Student: The target is aminodeoxychorismate lyase from Pseudomonadota: MNTLPPLPCYLNGEFTLLPDAKISVMDRGFIFGDGVYEVVPVYAGQAFRFEQHMARLDRSLAELRIKNPLSLVQWQTVMDRLLADYARSVAQPVDALDQLIYIQVTRGVAMRDHVMPVDIEPTVFVMSNTMKLPSAEQRSQGVACVTADDFRWEKAHIKSVSLLGAVLARQISADAGALETVMFRNGLLSEAAASNVWVVKDGKVLGPPKNNLVLEGIRYGLIEDLCREQGLGFELRPISRAEVLAADELLLSSATKEVLPITRLDDKPVGQGKPGPVYASLYAGYQAAKQRSRKARSA

The starting minibinder is: SQDDEELRAFIRIMVIYVKHDEYDIFNQLADLMERGVLDLPELLRIYEAYEAAGGKNDKAVIEEVRAFLKRQAERN

Predicted structure:
């Protein structure tokens, strides 16, 4: 039986520790998955692209018709307190740590009814934890993925906690000993279970269009900016399964994976079967962006 | 600016090593950069010398960065 680590967290106005944080069984997050989440990477005490993450939280809440329960200043205050509490718990200064802030907002507690109840308080949970970045082996050898049909609901653009589809998708790759499951809907690339997917062909970076079938990762804007800065082509359009299978490189992106190369797909090499120059360019550009963010906020 | 030149040099050097299958060097630079302890001014000087010599002798810059990494490691 695994005990929960004593991570600092916030639940409905109270700062506490993860093992002591409890919700009602009538919370609609538990009953229906009726809520949203966000994951904010914090490098050396500085939240990376915080404004974009908070804007996405607000859009996700609006999609579910849940009132944002905190102002931006209040969200910042909660995050800053948890970062400090975690740093204190490990006896390190905040600027020596990379942390991951997890935010979850549910519609709240009500008797079970599919109809959205009115005038109830959202449940707010925030937690800090250490951030686990890709390993040296993953950078130098890349990762293996498998493919599957995208069987998630058609509102995949909402970052909801209704994640059983993603759980089942991720389990497909776990059962195969792979890191992620690259998914297709009607023969077109959507995303991976917990990551966006990018196709590299002839030095050009291709991604799926922004629509209701794919979560718009915070890294969409960052990947586009990095491509522009480094003279790489960039295009968002429908991408066929055949194009994915014939790619020169395939990349994953997410808050914790940053940019990560897929070098095997369904037990076949992608391109040359090793991390390529577009991966190297985007990885290094990503690290440069993190460094610029640290300097800008520390002033 | 100097900071922008340092970061551009880092990016260009990282691409060179992947193009030459030098993943051990790539990972050492990546680890130092992620830890915030990479000597970016020194890396820039190495890259500037590479560009001044014509920007074509990748094997020479690979060797110079190996020596740099050894010096960086000895300081820790």
């Amino acid at each position: 039986m695994n005990t929960l680590p004593p991570l600092p967290c916030y639940l409905n106005g109270e700062f506490t520790l993860l093992p002591d944080a409890k919700i009602s069984v009538m919370d609609r997050g538990f009953i229906f998955g009726d809520g949203v989440y966000e994951v904010v990477p914090v490098y050396a005490g500085q939240a990376f692209r915080f404004e974009q993450h908070m804007a996405r939280l607000d859009r996700s809440l609006a999609e579910l018709r849940i009132k944002n329960p905190l102002s931006l200043v209040q969200w910042q205050t909660v995050m800053d307190r948890l970062l400090a509490d975690y740093a204190r718990s490990v006896a390190q200064p905040v600027d020596a740590l990379d942390q991951l802030i997890y935010i979850q907002v549910t519609r709240g507690v009500a008797m079970r009814d599919h109809v959205m109840p009115v005038d109830i308080e959202p449940t707010v949970f925030v937690m800090s934890n250490t951030m686990k970045l890709p390993s040296a082996e993953q950078r130098s050898q890349g990762v293996a993925c498998v493919t599957a049909d995208d069987f998630r609901w058609e509102k995949a653009h909402i970052k909801s906690v209704s994640l059983l589809g993603a759980v089942l998708a991720r389990q497909i790759s776990a059962d195969a000993g792979a890191l992620e499951t690259v998914m297709f809907r009607n023969g077109l690339l959507s995303e991976a279970a917990a990551s966006n997917v990018w196709v590299v062909k002839d030095g050009k970076v291709l991604g799926p269009p922004k629509n209701n079938l794919v979560l718009e990762g915070i890294r969409y804007g960052l990947i586009e900016d990095l491509c522009r800065e480094q003279g790489l082509g960039f295009e968002l359009r429908p991408i066929s399964r055949a194009e994915v299978l014939a790619a020169d490189e395939l990349l994953l992106s997410s808050a914790t994976k940053e940019v990560l190369p897929i070098t095997r797909l369904d037990d076949k090499p992608v391109g040359q079967g090793k991390p390529g120059p577009v991966y190297a360019s985007l990885y290094a550009g990503y690290q440069a962006a993190k460094q610029r963010s640290r300097k800008a906020r520390s002033a | 600016s100097q900071d922008d030149e340092e970061l551009r040099a880092f990016i260009r050097i990282m691409v060179i090593y992947v193009k030459h299958d030098e993943y051990d060097i790539f990972n050492q630079l990546a680890d130092l950069m992620e830890r915030g302890v990479l000597d970016l001014p020194e890396l820039l000087r190495i890259y500037e010398a590479y560009e001044a010599a014509g920007g074509k002798n990748d094997k020479a810059v690979i060797e110079e960065v190996r020596a740099f990494l050894k010096r960086q490691a000895e300081r820790n």

All the structures and outcomes we discuss are computed predictions, with no experimental measurement behind them. What do the binder substitutions V18S and N27S do?

Tutor: Val18 rests against target Gly276 and Ala280, while Asn27 hydrogen-bonds to target Arg139, Ser140 and the Ala136 backbone. This mutant ranks far worse than the starting design, which remains our reference. It has no reliable pose. Serine may be too polar at 18 or too short to make those bonds at 27.

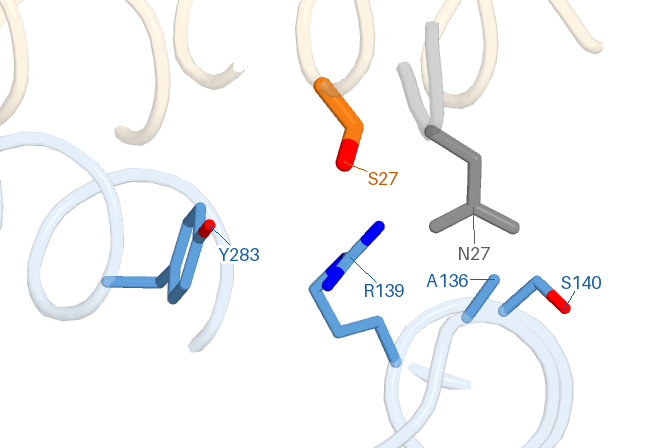
N27S, with the mutant overlaid on the reference pose, shows the old side chain in gray, the new in orange, and target Ala136, Arg139, Ser140 and Tyr283 in blue. Only one of the repeated predictions is pictured each time, with dashes for its possible hydrogen bonds; the discussion ignores those that don't recur across predictions.

Student: What about I11Y with E34R?

Tutor: Ile11 lies on target Ala284 and Gly285. Glu34 forms a salt bridge with target Arg139 and a hydrogen bond with Tyr283. Predicted binding is much weaker. Tyr11 adds contact with target Gln230, but Arg34 loses both bonds and sits near target Lys290, which probably repels it. Binder Asp3 and Asp4 also lose their salt bridges.

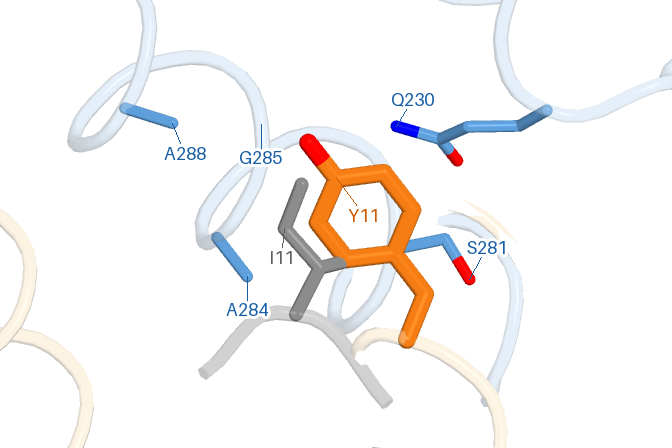
I11Y is shown with target Gln230, Ala284 and Gly285.

Student: And V18I with F26Y?

Tutor: Val18 meets target Gly276 and Ala280, and Phe26 nestles against target Tyr279, Ala280 and Tyr283. The mutant scores far below the reference and cannot be placed with confidence. Each substitution adds just a methyl or hydroxyl group, which suggests little spare room at one or both sites.

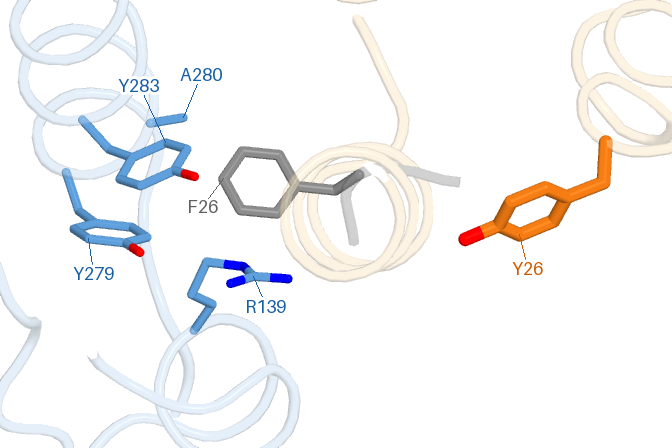
F26Y is overlaid on the reference pose beside target Tyr279, Ala280 and Tyr283.

Student: Suppose F26Y comes with I11L instead?

Tutor: That alters the same ring, along with the isoleucine over target Ala284 and Gly285. This is a far poorer predicted binder than the reference, again without a dependable pose. Suspicion falls on the shared tyrosine, since burying an unpartnered hydroxyl is costly, but neither mutant isolates it.

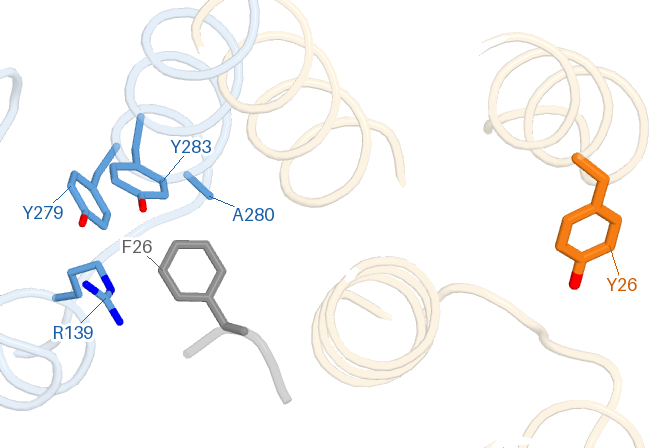
F26Y from this mutant is laid onto the reference pose near target Arg139, Tyr279, Ala280 and Tyr283.

Student: How do F10Y and N27Q fare?

Tutor: Phe10 touches target Ala284, and Asn27 bonds to target Ala136, Arg139 and Ser140. The pair ranks worse. Tyr10 keeps its contact, whereas Gln27 merely leans on Ala136, without the hydrogen bonds. Glutamine offers the same amide, but its extra carbon probably puts that group out of position.

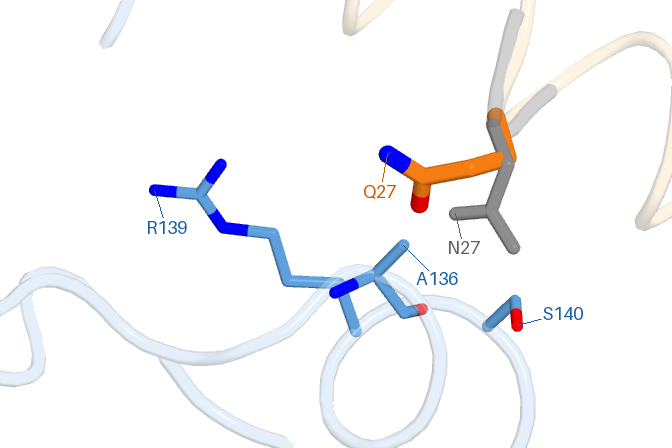
N27Q appears with target Ala136, Arg139 and Ser140.

Student: What happens with I11F and A30D?

Tutor: Ile11 covers target Ala284 and Gly285, and Ala30 tucks against target Arg139 and Tyr283. The mutant is predicted to bind much worse, and its placement is uncertain. A nearby arginine might seem to invite aspartate, but a charge could be hard to bury there. The ring at 11 may also crowd the target helix.

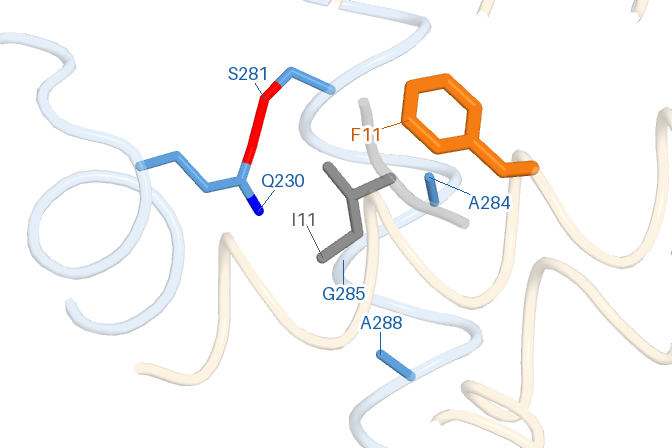
I11F is superimposed on the reference pose with target Ser281, Ala284, Gly285 and Ala288.

Student: And N27D together with D31E?

Tutor: Both original residues engage target Arg139, Asn27 by a hydrogen bond and Asp31 by a salt bridge. Predicted binding is far weaker, and no trustworthy pose emerges. Aspartate lacks the amide that can donate a hydrogen bond to a backbone carbonyl, and the longer glutamate may misplace its charge. Either could be responsible.

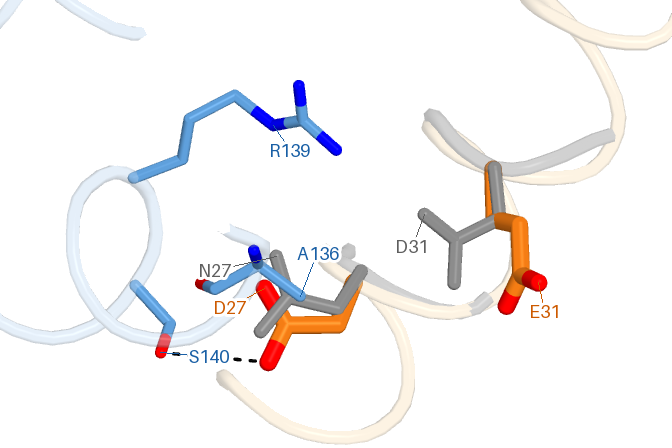
N27D and D31E are drawn with target Ala136, Arg139 and Ser140.

Student: What do F26A and A30V do?

Tutor: Phe26 and Ala30 both touch target Tyr283, with the ring also reaching Tyr279 and Ala280. This mutant ranks far worse, with no convincing pose. Removing the ring likely leaves a cavity, while branched valine may not fit where alanine does.

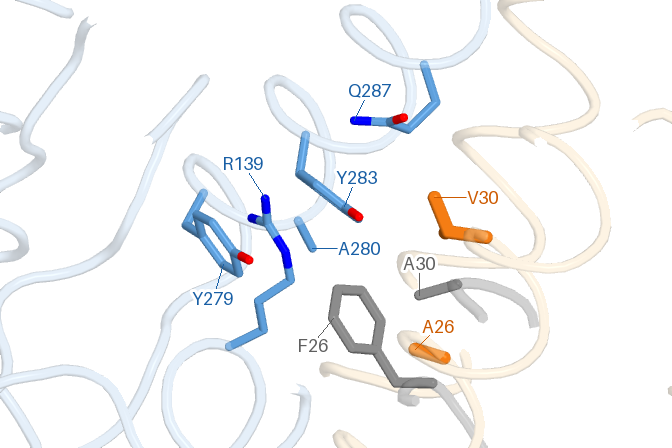
F26A and A30V appear among target Arg139, Tyr279, Ala280 and Tyr283.

Student: How about D3F with K59Q?

Tutor: Asp3 forms a salt bridge with target Lys295, while Lys59 has no lasting contact with the target. The mutant is a better predicted binder and becomes the reference, so both substitutions carry forward. Phe3 lies against target Gln291, Arg292 and Lys295, and the backbone of binder Met33 gains a hydrogen bond to that glutamine. Covering the carbon stretches of these long side chains may be worth more than an exposed salt bridge. Gln59 stays off the interface, though it could contribute indirectly.

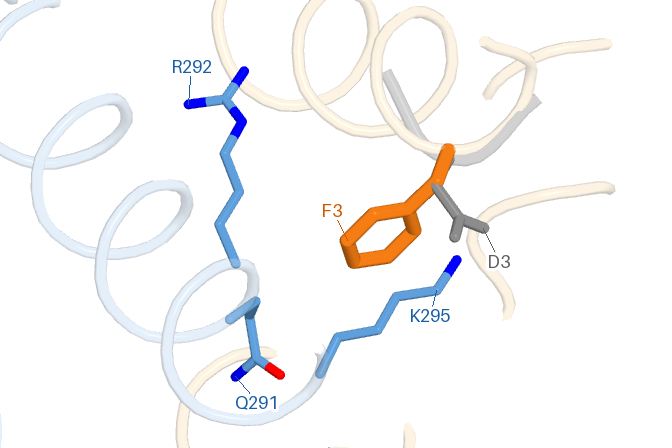
D3F is shown beside target Gln291, Arg292 and Lys295.

Student: From there, what do I11Y and E34W give?

Tutor: Ile11 still sits on target Ala284 and Gly285, and Glu34 bonds to target Arg139 and Tyr283. The result scores far below the new reference. Tyr11 again reaches target Gln230, and Trp34 spreads over target Tyr43, Ala44, Lys290, Gln291 and Arg294. However, the glutamate's bonds disappear, as do binder Asp4's salt bridge and much of Phe3's packing. The new contacts apparently cannot replace the old.

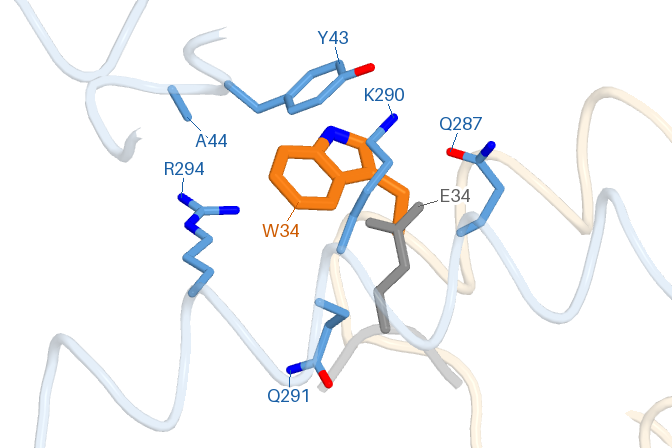
E34W, with the old binder laid onto the new pose, is shown near target Tyr43, Ala44, Lys290, Gln291 and Arg294.

Student: What about Y23H and N27L?

Tutor: Tyr23 touches target Ser140 and Pro275, hydrogen-bonding to the proline's backbone, and Asn27 bonds to target Ala136, Arg139 and Ser140. Predicted binding is much weaker. His23 retains only the Ser140 contact, and Leu27 meets Ala136 and Ser140 without hydrogen bonds. Binder Asp31 loses its salt bridge too. This patch seems to need well-placed polar groups as well as a matching shape.

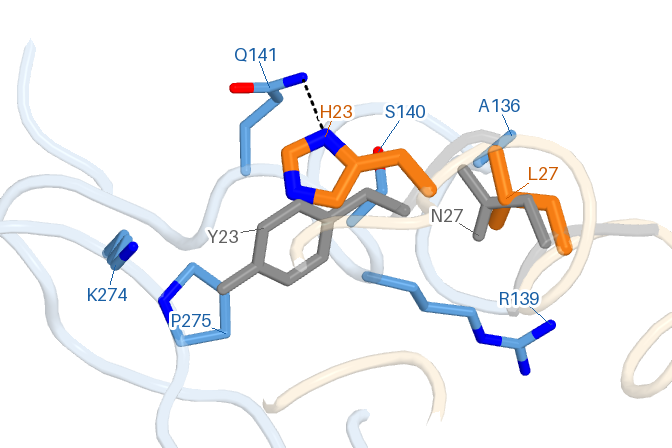
N27L and Y23H are drawn with target Ala136, Arg139, Ser140 and Pro275.

Student: And M14L with A30G?

Tutor: Met14 rests on target Tyr283 and Ala284, and Ala30 on target Arg139 and Tyr283. The mutant ranks far worse. Leu14 keeps the same partners, but Gly30 only grazes Tyr283. Glycine removes a packing methyl and may loosen the helix, although leucine's different shape could matter too.

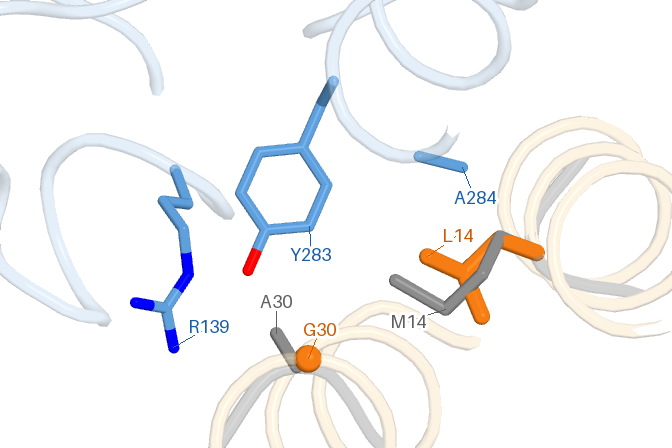
M14L and A30G appear with target Arg139, Tyr283 and Ala284.

Student: What comes of Y17F and A53G?

Tutor: Neither Tyr17, in the binder's first helix, nor Ala53, in its third, touches the target consistently. This mutant scores above the reference and replaces it, with both substitutions kept. The new residues make no steady target contact either, so the contacts do not explain the gain.

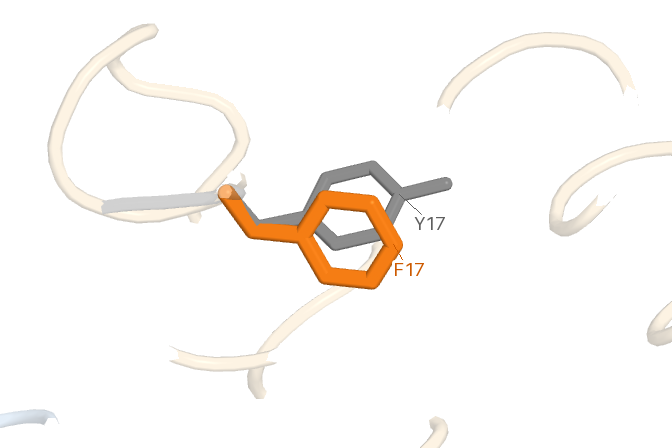
Y17F is shown with no target residue near enough to draw.

Student: How does that design respond to F3N and D31G?

Tutor: Phe3 covers target Gln291, Arg292 and Lys295, and Asp31 pairs with target Arg139. The mutant is predicted to bind far worse. Neither new residue holds a target contact, and binder Asp4 and Leu7 both let go of target Arg292. Lost packing, lost salt bridges and a more flexible helix could all contribute.

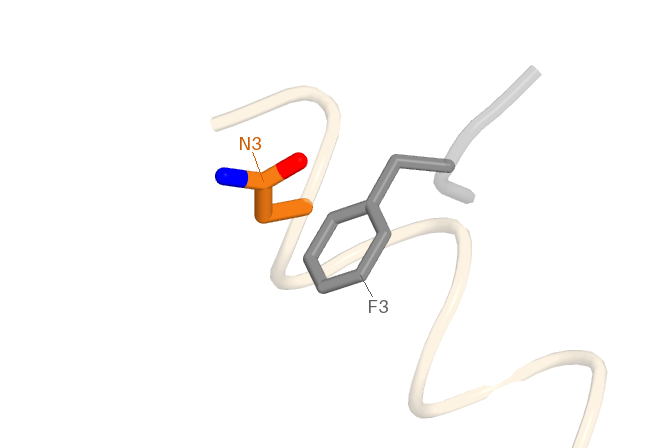
F3N is shown with the old binder laid onto the new pose and no target residue close enough to draw.

Student: What about D4K with Y23R?

Tutor: Asp4 forms a salt bridge with target Arg292, and Tyr23 spans target Ser140 and Pro275. This is a poorer predicted binder. Lys4 finds no stable partner, while Arg23 touches target Ser140 and Gln141 but gives up the backbone bond to Pro275. Binder Asp21 also loses its salt bridge to target Lys274. Added positive charge probably suits this already basic surface poorly.

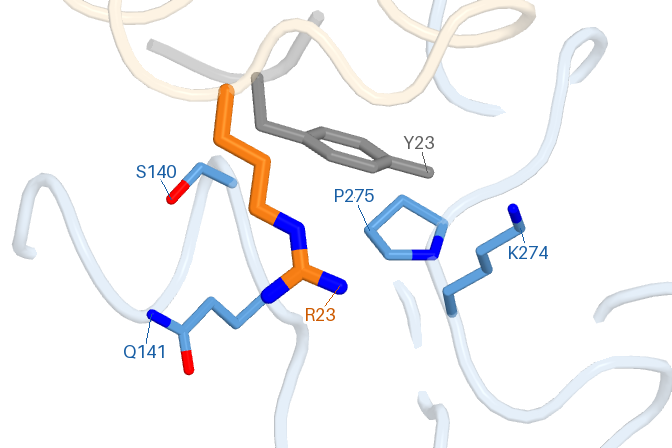
Y23R appears beside target Ser140, Gln141, Lys274 and Pro275.

Student: And V15E with F26V?

Tutor: Val15 contacts target Ala280 and Ser281, and Phe26 fits against target Tyr279, Ala280 and Tyr283. The mutant scores far below the reference, with no reliable pose. Glutamate may bring charge into a closely packed region, and valine probably cannot fill the ring's space.

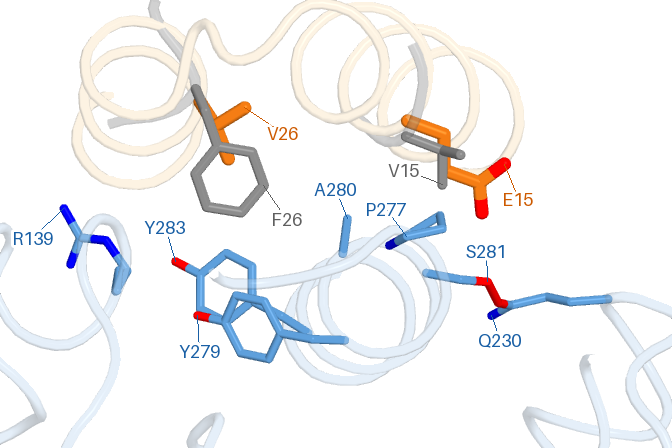
F26V and V15E are overlaid on the reference pose with target Tyr279, Ala280, Ser281 and Tyr283.

Student: Which design is best overall?

Tutor: The one carrying D3F, Y17F, A53G and K59Q. It ranks far better than the start, and its interface is confidently predicted. Its sequence is: SQFDEELRAFIRIMVIFVKHDEYDIFNQLADLMERGVLDLPELLRIYEAYEAGGGKNDQAVIEEVRAFLKRQAERN

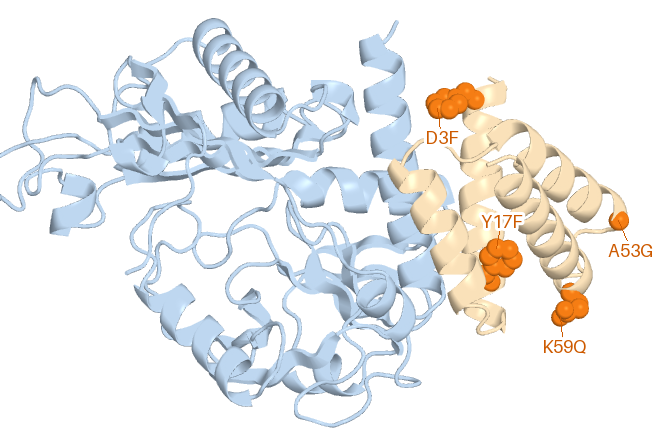
The final complex shows the target in pale blue and the binder in pale orange, with side chains that differ from the start as orange spheres.

Student: So what does this target want from a binder?

Tutor: Every mutant changes two residues, so preferences at single positions are inferences. The predictions favor a snug nonpolar face against the target helix around Ala280, Tyr283 and Ala284. The binder supplies it with Phe10, Ile11, Met14, Val15, Val18, the plain aromatic ring of Phe26 and the small methyl of Ala30. Further along that helix, Leu7 and Met33 extend the packing, and phenylalanine appears to suit binder position 3.

Around that face, the predictions favor polar groups of the right reach: binder Tyr23 and Asn27 for hydrogen bonds to the target backbone, Asp31 and Glu34 for target Arg139, Asp4 for target Arg292, and Asp21 for target Lys274. They argue against aromatic bulk at binder position 11, shrinking or hydroxylating Phe26, replacing Ala30, exchanging Asn27 even for a close relative, and putting positive charges where acidic residues now meet the target's arginines.